Study guide: nanobody edits against a DUF2251 domain-containing protein

The target is a DUF2251 domain-containing protein from Bacillota.

Target sequence: MMTKNHESKKELNNFLIDAISPDERWLVIFEDDGETGYLYFCSYNSDNQKYKILDHLWIYNQIKPAIQECNFVNIVWSHDSTKVCLVVDGECWGILDIKIKRKLAAPRKENSIKTIERIKWDNGLTRSDGDELRTI

Starting nanobody, numbered sequentially along the chain rather than by an antibody scheme: QVQLQESGGGLVQAGGSLRLSCAASGTSGTPGAMGWYRQAPGKERELVAGILLHGRAKYADSVKSRFTISRDNAKNTVYLQMNSLKPEDTAVYYCAASVILGGRRAYWGQGTQVTVSS

Predicted starting complex, target first:
Amino acid sequence: MMTKNHESKKELNNFLIDAISPDERWLVIFEDDGETGYLYFCSYNSDNQKYKILDHLWIYNQIKPAIQECNFVNIVWSHDSTKVCLVVDGECWGILDIKIKRKLAAPRKENSIKTIERIKWDNGLTRSDGDELRTI
Amino acid sequence: QVQLQESGGGLVQAGGSLRLSCAASGTSGTPGAMGWYRQAPGKERELVAGILLHGRAKYADSVKSRFTISRDNAKNTVYLQMNSLKPEDTAVYYCAASVILGGRRAYWGQGTQVTVSS
Repeated sequence: MMTKNHESKKELNNFLIDAISPDERWLVIFEDDGETGYLYFCSYNSDNQKYKILDHLWIYNQIKPAIQECNFVNIVWSHDSTKVCLVVDGECWGILDIKIKRKLAAPRKENSIKTIERIKWDNGLTRSDGDELRTI
Repeated sequence: QVQLQESGGGLVQAGGSLRLSCAASGTSGTPGAMGWYRQAPGKERELVAGILLHGRAKYADSVKSRFTISRDNAKNTVYLQMNSLKPEDTAVYYCAASVILGGRRAYWGQGTQVTVSS
């Protein structure tokens, strides 16, 4: 009778999701250790299912509610495999644009994340978008 | 099939040091978060230290400043350097690692005994 030992220990759970790009060349991993969330951008070899970490993007430190309490957390690739976003409860919290080699996180303010406008996702990222979205 | 193999446990006097190692095999690449948990007799398993894919570490309050977690991604291995050991650190220490490419699943090692005598 071991059913009560699951799910109740939120501080012990790491959160991890991943998504392979539609063209199967890339892998993105989102990882949260109970406090800090990161996206990792990886090369992916579909022949042997191996990957290598090429870069990462810091998304947040200490969010409210905790990521485990969010309703939807997904990695969403554009159909052409050039862009990928971390989407949390309908909001884009981080973008990797592979074509122009840019990465953007939502601006940070305390434990709050500002959303990235849908228009920037739909129209792609530019060089100035990357600079604007990176918080100094 | 992912396998985690712990080593480095043993008997040590209070104030002494041990280094635990955990090697992961059967993964598609570097595991995600890795960490160490411990369980003393009659107690629940508790997190000791965790380390993210890129090396950011997290520690239980009871071991901060005394324990250091690190990882070698080329060897898919995580280490726990335990200094200034106390009798209350006595427990079975378990390695855990998150699976990448296959949903949210953690794998656990068999555990290694650490005994700290006073």

The structures, contacts and binding changes described here are all a computational model's predictions; none of them has been observed in an experiment.

1. The first mutant carries one edit to the starting nanobody, which serves as the parent sequence: Leu52Phe, in CDR2. How does it affect binding?

Prediction: The mutant is predicted to bind far better. In the parent sequence, Leu52 packs on the target's Glu31, Asp33 and Tyr38. Phe52 keeps the contacts with Glu31 and Asp33, gives up Tyr38, and reaches the target's Leu12, Asn13 and Asn14. The larger aromatic side chain probably covers more of the target's surface. Elsewhere, the binder's Glu44 gains a salt bridge with the target's Lys10, while His54 loses its side-chain hydrogen bond to Tyr40. Leu52Phe becomes part of the parent sequence.

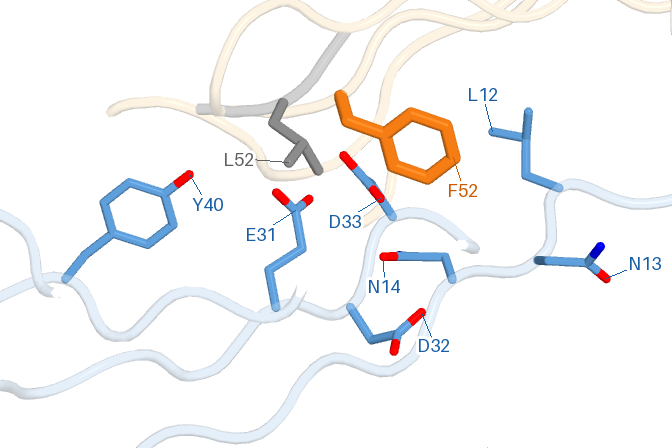
Close-up of Leu52Phe, with the old side chain in gray, the new one in orange and the target's Leu12, Asn13, Asn14, Glu31, Asp32, Asp33 and Tyr40 in blue. Each close-up shows one of several predicted models, with close polar atoms joined by dashes; the text counts only contacts that most of the models share.

2. The next mutant combines Ser28Arg and Gly32Phe in CDR1, Phe52Asp in CDR2 and Ser98Thr in CDR3. What happens to binding?

Prediction: The combination is predicted to be strongly deleterious. Phe52 packs on five target residues, including Glu31 and Asp33; Asp52 holds no steady contact. Placing a negative charge near those two acidic residues is a plausible part of the problem, but the four edits can't be separated. Phe32 does gain packing on the target's Leu16, Ile29, Glu31 and Tyr40, and Arg28 bonds to the Gln49 side chain in place of its backbone. The parent sequence is unchanged.

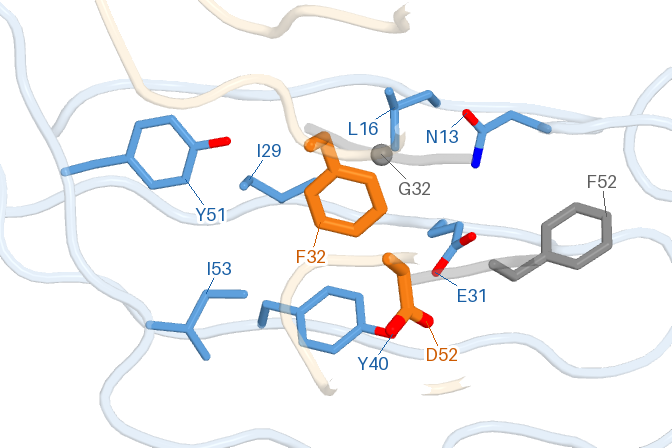
Close-up of Gly32Phe and Phe52Asp, with the target's Asn13, Leu16, Ile29, Glu31, Tyr40, Tyr51 and Ile53.

3. Another four-edit mutant has Ser28Phe in CDR1, His54Ile in CDR2, and Ile100Phe and Leu101Arg in CDR3. Is it a stronger or a weaker binder?

Prediction: It is expected to be a much weaker binder. The whole nanobody shifts on the target. Phe28 loses the hydrogen bond that Ser28's side chain makes to the backbone of Gln49, along with the packing on Tyr51. Arg101 gains a salt bridge with the target's Asp18 but gives up Leu101's packing on Ile20, Leu27, Tyr44 and Tyr51. Trading greasy contacts for a charged one may contribute, yet no single edit can be blamed. None of the four is kept.

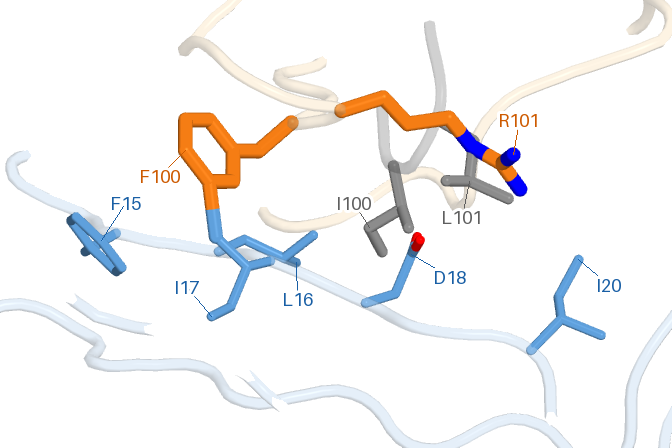
Close-up of Ile100Phe and Leu101Arg, the old binder laid onto the new pose, with the target's Phe15, Leu16, Ile17, Asp18 and Ile20.

4. Ser98Leu, in CDR3, is made alone in the parent sequence, which still differs from the start only by Leu52Phe. What does it do?

Prediction: Predicted affinity falls. Ser98 makes only slight contact with the target's Asn14 and Leu16, whereas Leu98 packs on Asn13 and Leu16. That looks like a local gain, but the salt bridge between the binder's Glu44 and the target's Lys10 disappears. Losing this charge pair may outweigh the added packing. Position 98 goes back to serine.

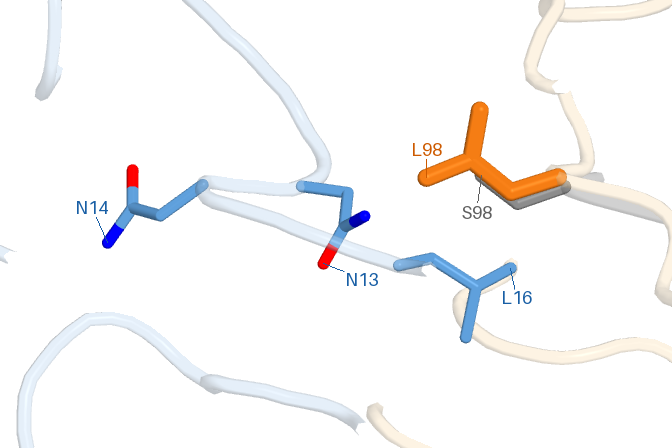
Close-up of Ser98Leu, with the target's Asn13, Asn14 and Leu16.

5. This mutant brings together Ala33Pro in CDR1, His54Ser in CDR2, and Leu101Arg and Arg104Trp in CDR3. Which way does binding go?

Prediction: The set is predicted to be beneficial. Pro33 packs on the target's Leu12, Asn14 and Leu16, which Ala33 hardly does. Ser54 hydrogen-bonds through its backbone to Glu31 and Tyr40 and through its side chain to Asp33. Trp104 packs on Leu16 and Ile29 and bonds to Asp18, where Arg104 has no steady contact. Arg101, by contrast, loses all of Leu101's packing. The broad aromatic surface of Trp104 may help, but the edits' shares remain unknown. All four join Leu52Phe in the parent sequence.

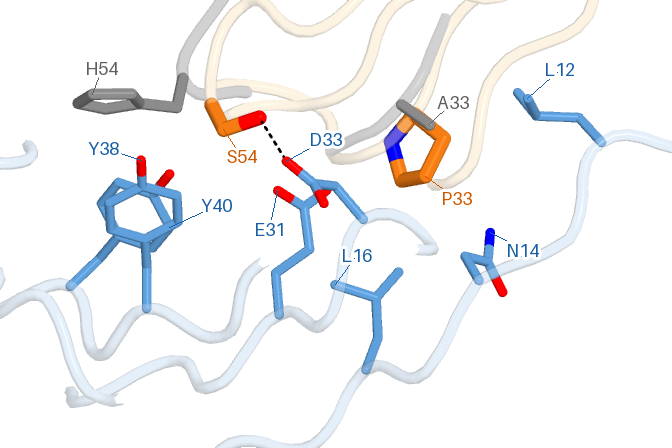
Close-up of His54Ser and Ala33Pro, with the target's Leu12, Asn14, Leu16, Glu31, Asp33, Tyr38 and Tyr40.

6. Arg56Asp reverses a charge in CDR2. What is the effect?

Prediction: The mutant is predicted to bind far worse. Arg56 forms a salt bridge with the target's Glu35, packs on Asp33 and Glu35, and hydrogen-bonds to the backbone of Asp33. Asp56 loses all of this and sits close to Asp33, so repulsion between like charges is the likely reason. Arginine stays.

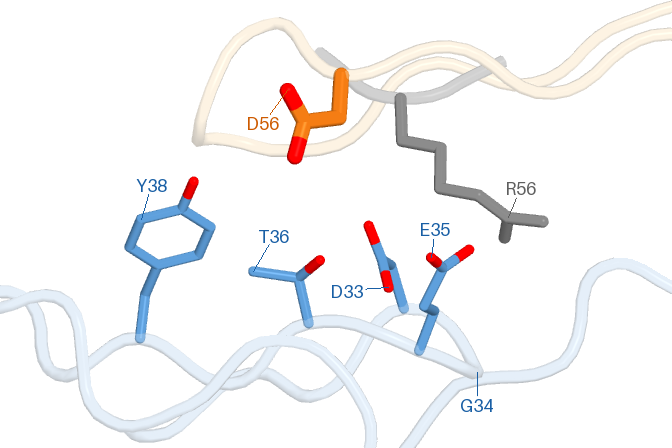
Close-up of Arg56Asp, with the target's Asp33, Gly34, Glu35, Thr36 and Tyr38.

7. Leu53Thr shortens a CDR2 side chain and makes it more polar. How does the mutant fare?

Prediction: It is expected to be a weaker binder. Leu53 packs on the target's Tyr40 and Ile53, and its backbone bonds to Glu31. Thr53 keeps that backbone bond and adds a side-chain one to Glu31, but it no longer packs on Ile53. Neighboring Ser54 also loses its backbone bond to Glu31. The smaller, more polar side chain probably suits this greasy spot less well. Leu53 is retained.

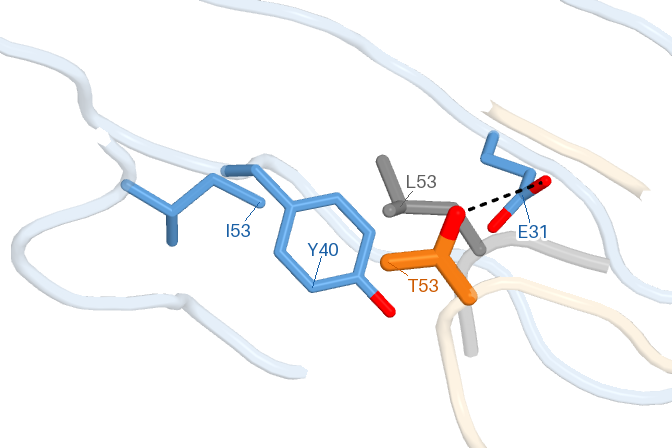
Close-up of Leu53Thr, with the target's Glu31, Tyr40 and Ile53.

8. Pro31Tyr places an aromatic residue in CDR1, where proline has no steady contact with the target. Does it matter?

Prediction: The edit is predicted to be neutral. Tyr31 gains a backbone hydrogen bond to the target's Tyr51, and the nanobody shifts. Thr30 picks up a bond to Asp18 and packing on Ile29 and Tyr51, while Ser28 loses its contacts with Gln49 and Tyr51. These gains and losses may roughly cancel. The parent sequence keeps Pro31.

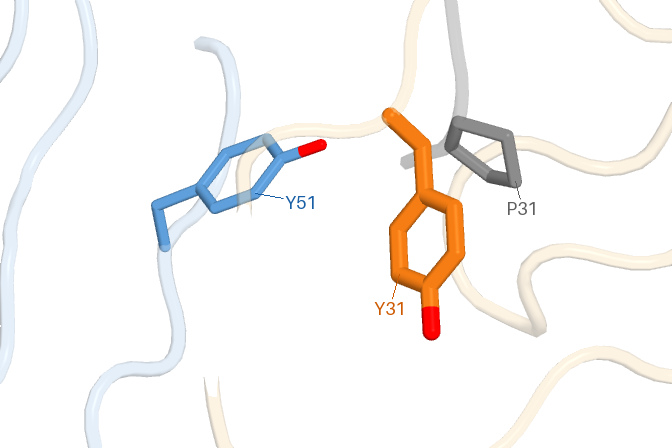
Close-up of Pro31Tyr, with the target's Tyr51.

9. Four edits arrive together: Thr27Pro and Pro33Val in CDR1, and Phe52Ile and Arg56Lys in CDR2. What becomes of binding?

Prediction: Predicted affinity drops sharply. The model finds no placement reliable enough to read contacts from, so the new side chains can't be compared with the old. In the parent sequence, Pro33 and Phe52 both pack on the target's Leu12 and Asn14, and Arg56 pairs with Glu35. Isoleucine lacks phenylalanine's aromatic ring, which may matter, but the cause can't be assigned. All four edits are dropped.

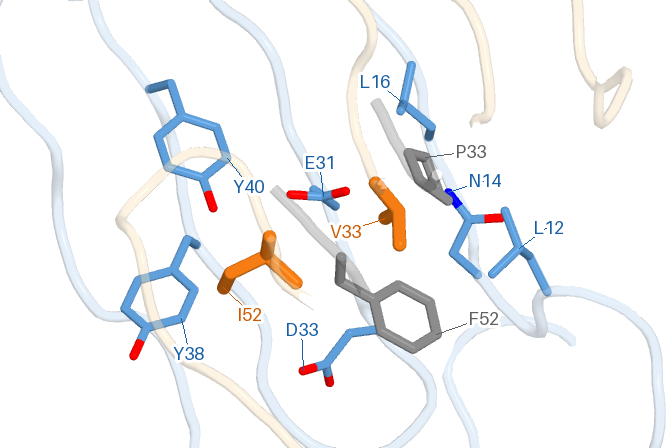
Close-up of Phe52Ile and Pro33Val, with the target's Leu12, Asn14, Leu16, Glu31, Asp33, Tyr38 and Tyr40.

10. Gly29Lys puts a long, charged side chain into CDR1. What follows?

Prediction: The edit is predicted to be highly deleterious. Gly29 barely meets the target, while Lys29 hydrogen-bonds to Gln49 and packs on Gln49 and Tyr51. Meanwhile Ser28 loses its own bonds to Gln49 and Tyr51. Yet Pro31Tyr loses those same Ser28 contacts at no predicted cost, so the contacts don't fully explain this result. Glycine remains.

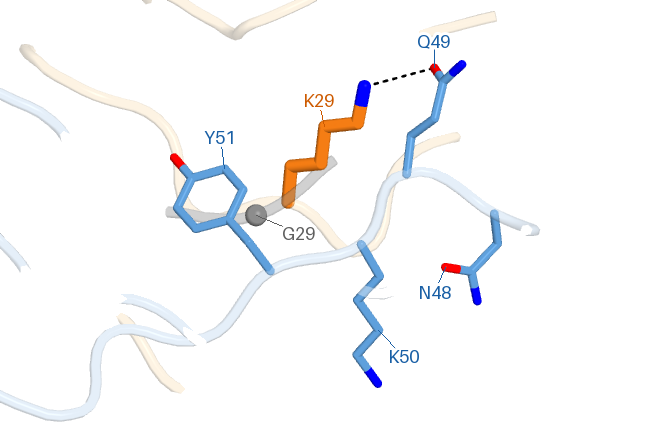
Close-up of Gly29Lys, with the target's Asn48, Gln49, Lys50 and Tyr51.

11. The edits here are Thr30Phe and Met34Val in CDR1, Phe52Asn in CDR2 and Ile100Glu in CDR3. Better or worse?

Prediction: Much worse binding is predicted, and the nanobody shifts on the target. Asn52 keeps only a hydrogen bond to the target's Asp33 in place of Phe52's wide packing. Glu100 loses Ile100's packing on Tyr51 and lies near Asp18, another acidic residue. Lost packing and like charges are both plausible causes, but the edits aren't isolated. The parent sequence stands.

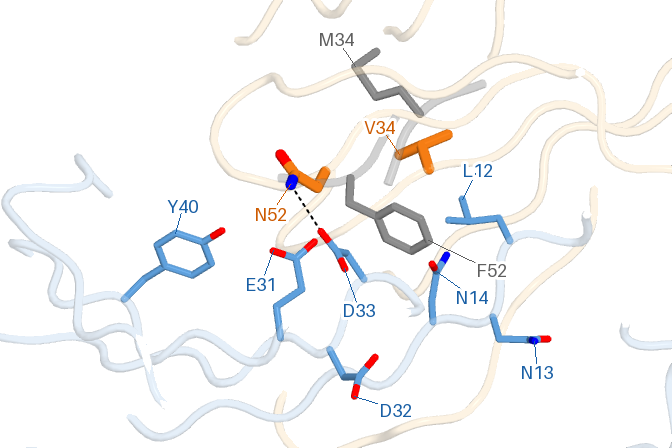
Close-up of Phe52Asn and Met34Val, with the target's Leu12, Asn13, Asn14, Glu31, Asp32, Asp33 and Tyr40.

12. Leu53Pro returns to the CDR2 position tested with threonine. What does proline do there?

Prediction: The mutant is expected to be a far weaker binder. No trustworthy placement emerges, so its contacts can't be described. Leu53 normally supplies packing on the target's Tyr40 and Ile53 and a backbone hydrogen bond to Glu31. Proline's backbone is less able to form hydrogen bonds, which may be part of the reason. Leucine is kept.

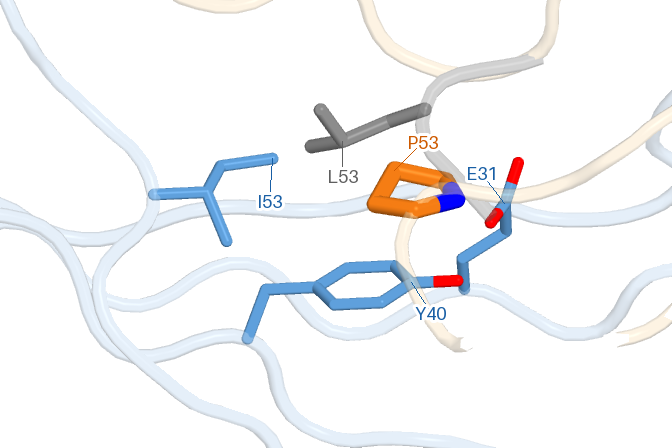
Close-up of Leu53Pro, with the target's Glu31, Tyr40 and Ile53.

13. Phe52Tyr adds a hydroxyl group to the aromatic ring in CDR2. Does binding change?

Prediction: Hardly at all; the edit is predicted to be neutral. Tyr52 still packs on the target's Leu12, Asn14, Glu31 and Asp33, and it exchanges packing on Asn13 for a side-chain hydrogen bond to that residue's backbone. Keeping the aromatic ring probably preserves most of what Phe52 offers. The parent sequence retains Phe52.

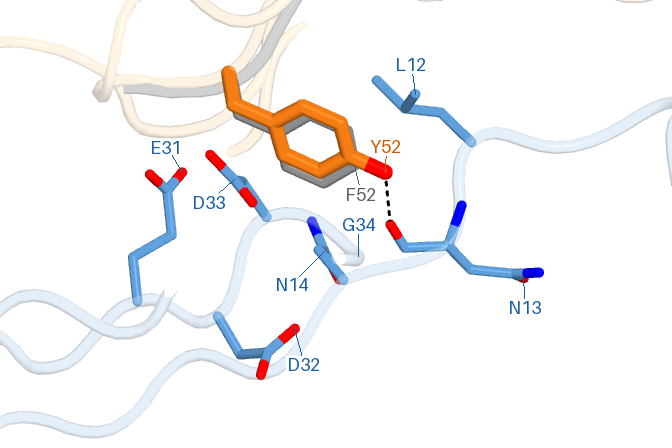
Close-up of Phe52Tyr, with the target's Leu12, Asn13, Asn14, Glu31, Asp32, Asp33 and Gly34.

14. Thr30Ser trims a methyl group in CDR1. What is the consequence?

Prediction: Predicted affinity stays about the same. Ser30 preserves the backbone hydrogen bond to the target's Tyr51 but loses Thr30's packing on Ile53. That small contact probably contributes little. Threonine stays in place.

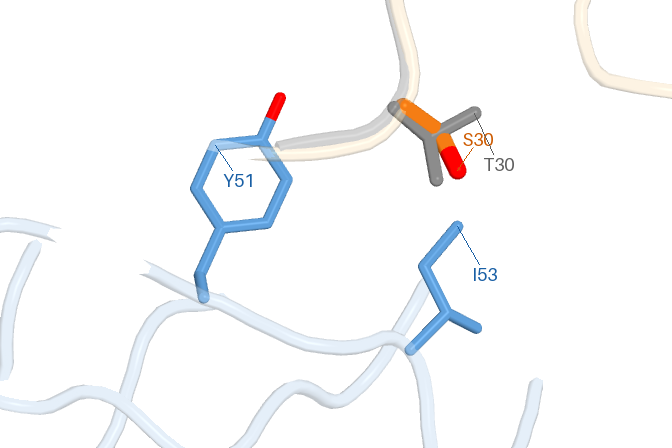
Close-up of Thr30Ser, with the target's Tyr51 and Ile53.

15. Ser98Leu is made again, now in a parent sequence that also carries Pro33, Ser54, Arg101 and Trp104. What happens this time?

Prediction: The mutant is predicted to bind better. As before, Leu98 packs on the target's Asn13 and Leu16, where Ser98 has only slight contact. This time the binder's Tyr37 also gains a side-chain hydrogen bond to the backbone of Lys10 and packing on Leu12, although Phe52 gives up Leu12. The added greasy surface may now pay off because its surroundings differ. Ser98Leu is carried forward.

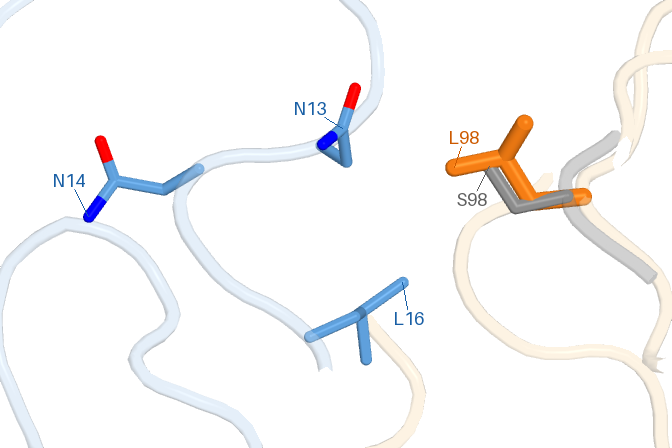
Close-up of Ser98Leu, with the target's Asn13, Asn14 and Leu16.

The best design overall is this last mutant, with Pro33, Phe52, Ser54, Leu98, Arg101 and Trp104. It is predicted to bind far better than the starting nanobody.

Final sequence: QVQLQESGGGLVQAGGSLRLSCAASGTSGTPGPMGWYRQAPGKERELVAGIFLSGRAKYADSVKSRFTISRDNAKNTVYLQMNSLKPEDTAVYYCAALVIRGGWRAYWGQGTQVTVSS

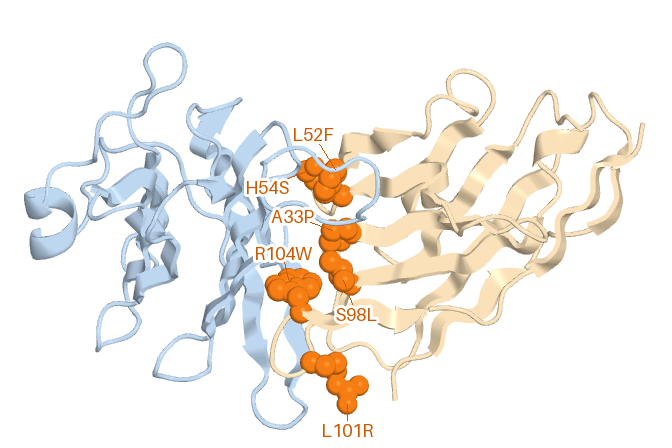
The whole final complex, with the target in pale blue, the binder in pale orange and the side chains that differ from the start shown as orange spheres.

What this target wants from a binder

The predictions favor a CDR2 that combines aromatic, greasy and positively charged side chains. Position 52 favors an aromatic residue: Phe and Tyr are predicted to be equivalent, while Asp, Ile and Asn appear only in failing combinations. Position 53 favors leucine, which packs on the target's Tyr40 and Ile53; threonine and especially proline do worse. Position 56 favors arginine beside the acidic Asp33 and Glu35. Aspartate there is strongly unfavorable, and lysine is untested on its own.

In CDR1, glycine is preferred to lysine at 29, while 30 accepts Thr or Ser and 31 accepts Pro or Tyr. Pro33, Ser54 and Trp104 make promising contacts, but they arrive together, so their separate worth is unknown. Arg101 appears in both a failing and a successful set and earns no verdict. Leu98 helps only in the later parent sequence, a reminder that an edit's value can depend on its surroundings.

Above all, the predictions advise against negative charge facing the target's Glu31, Asp33 and Glu35, and against giving up packing for a lone polar contact.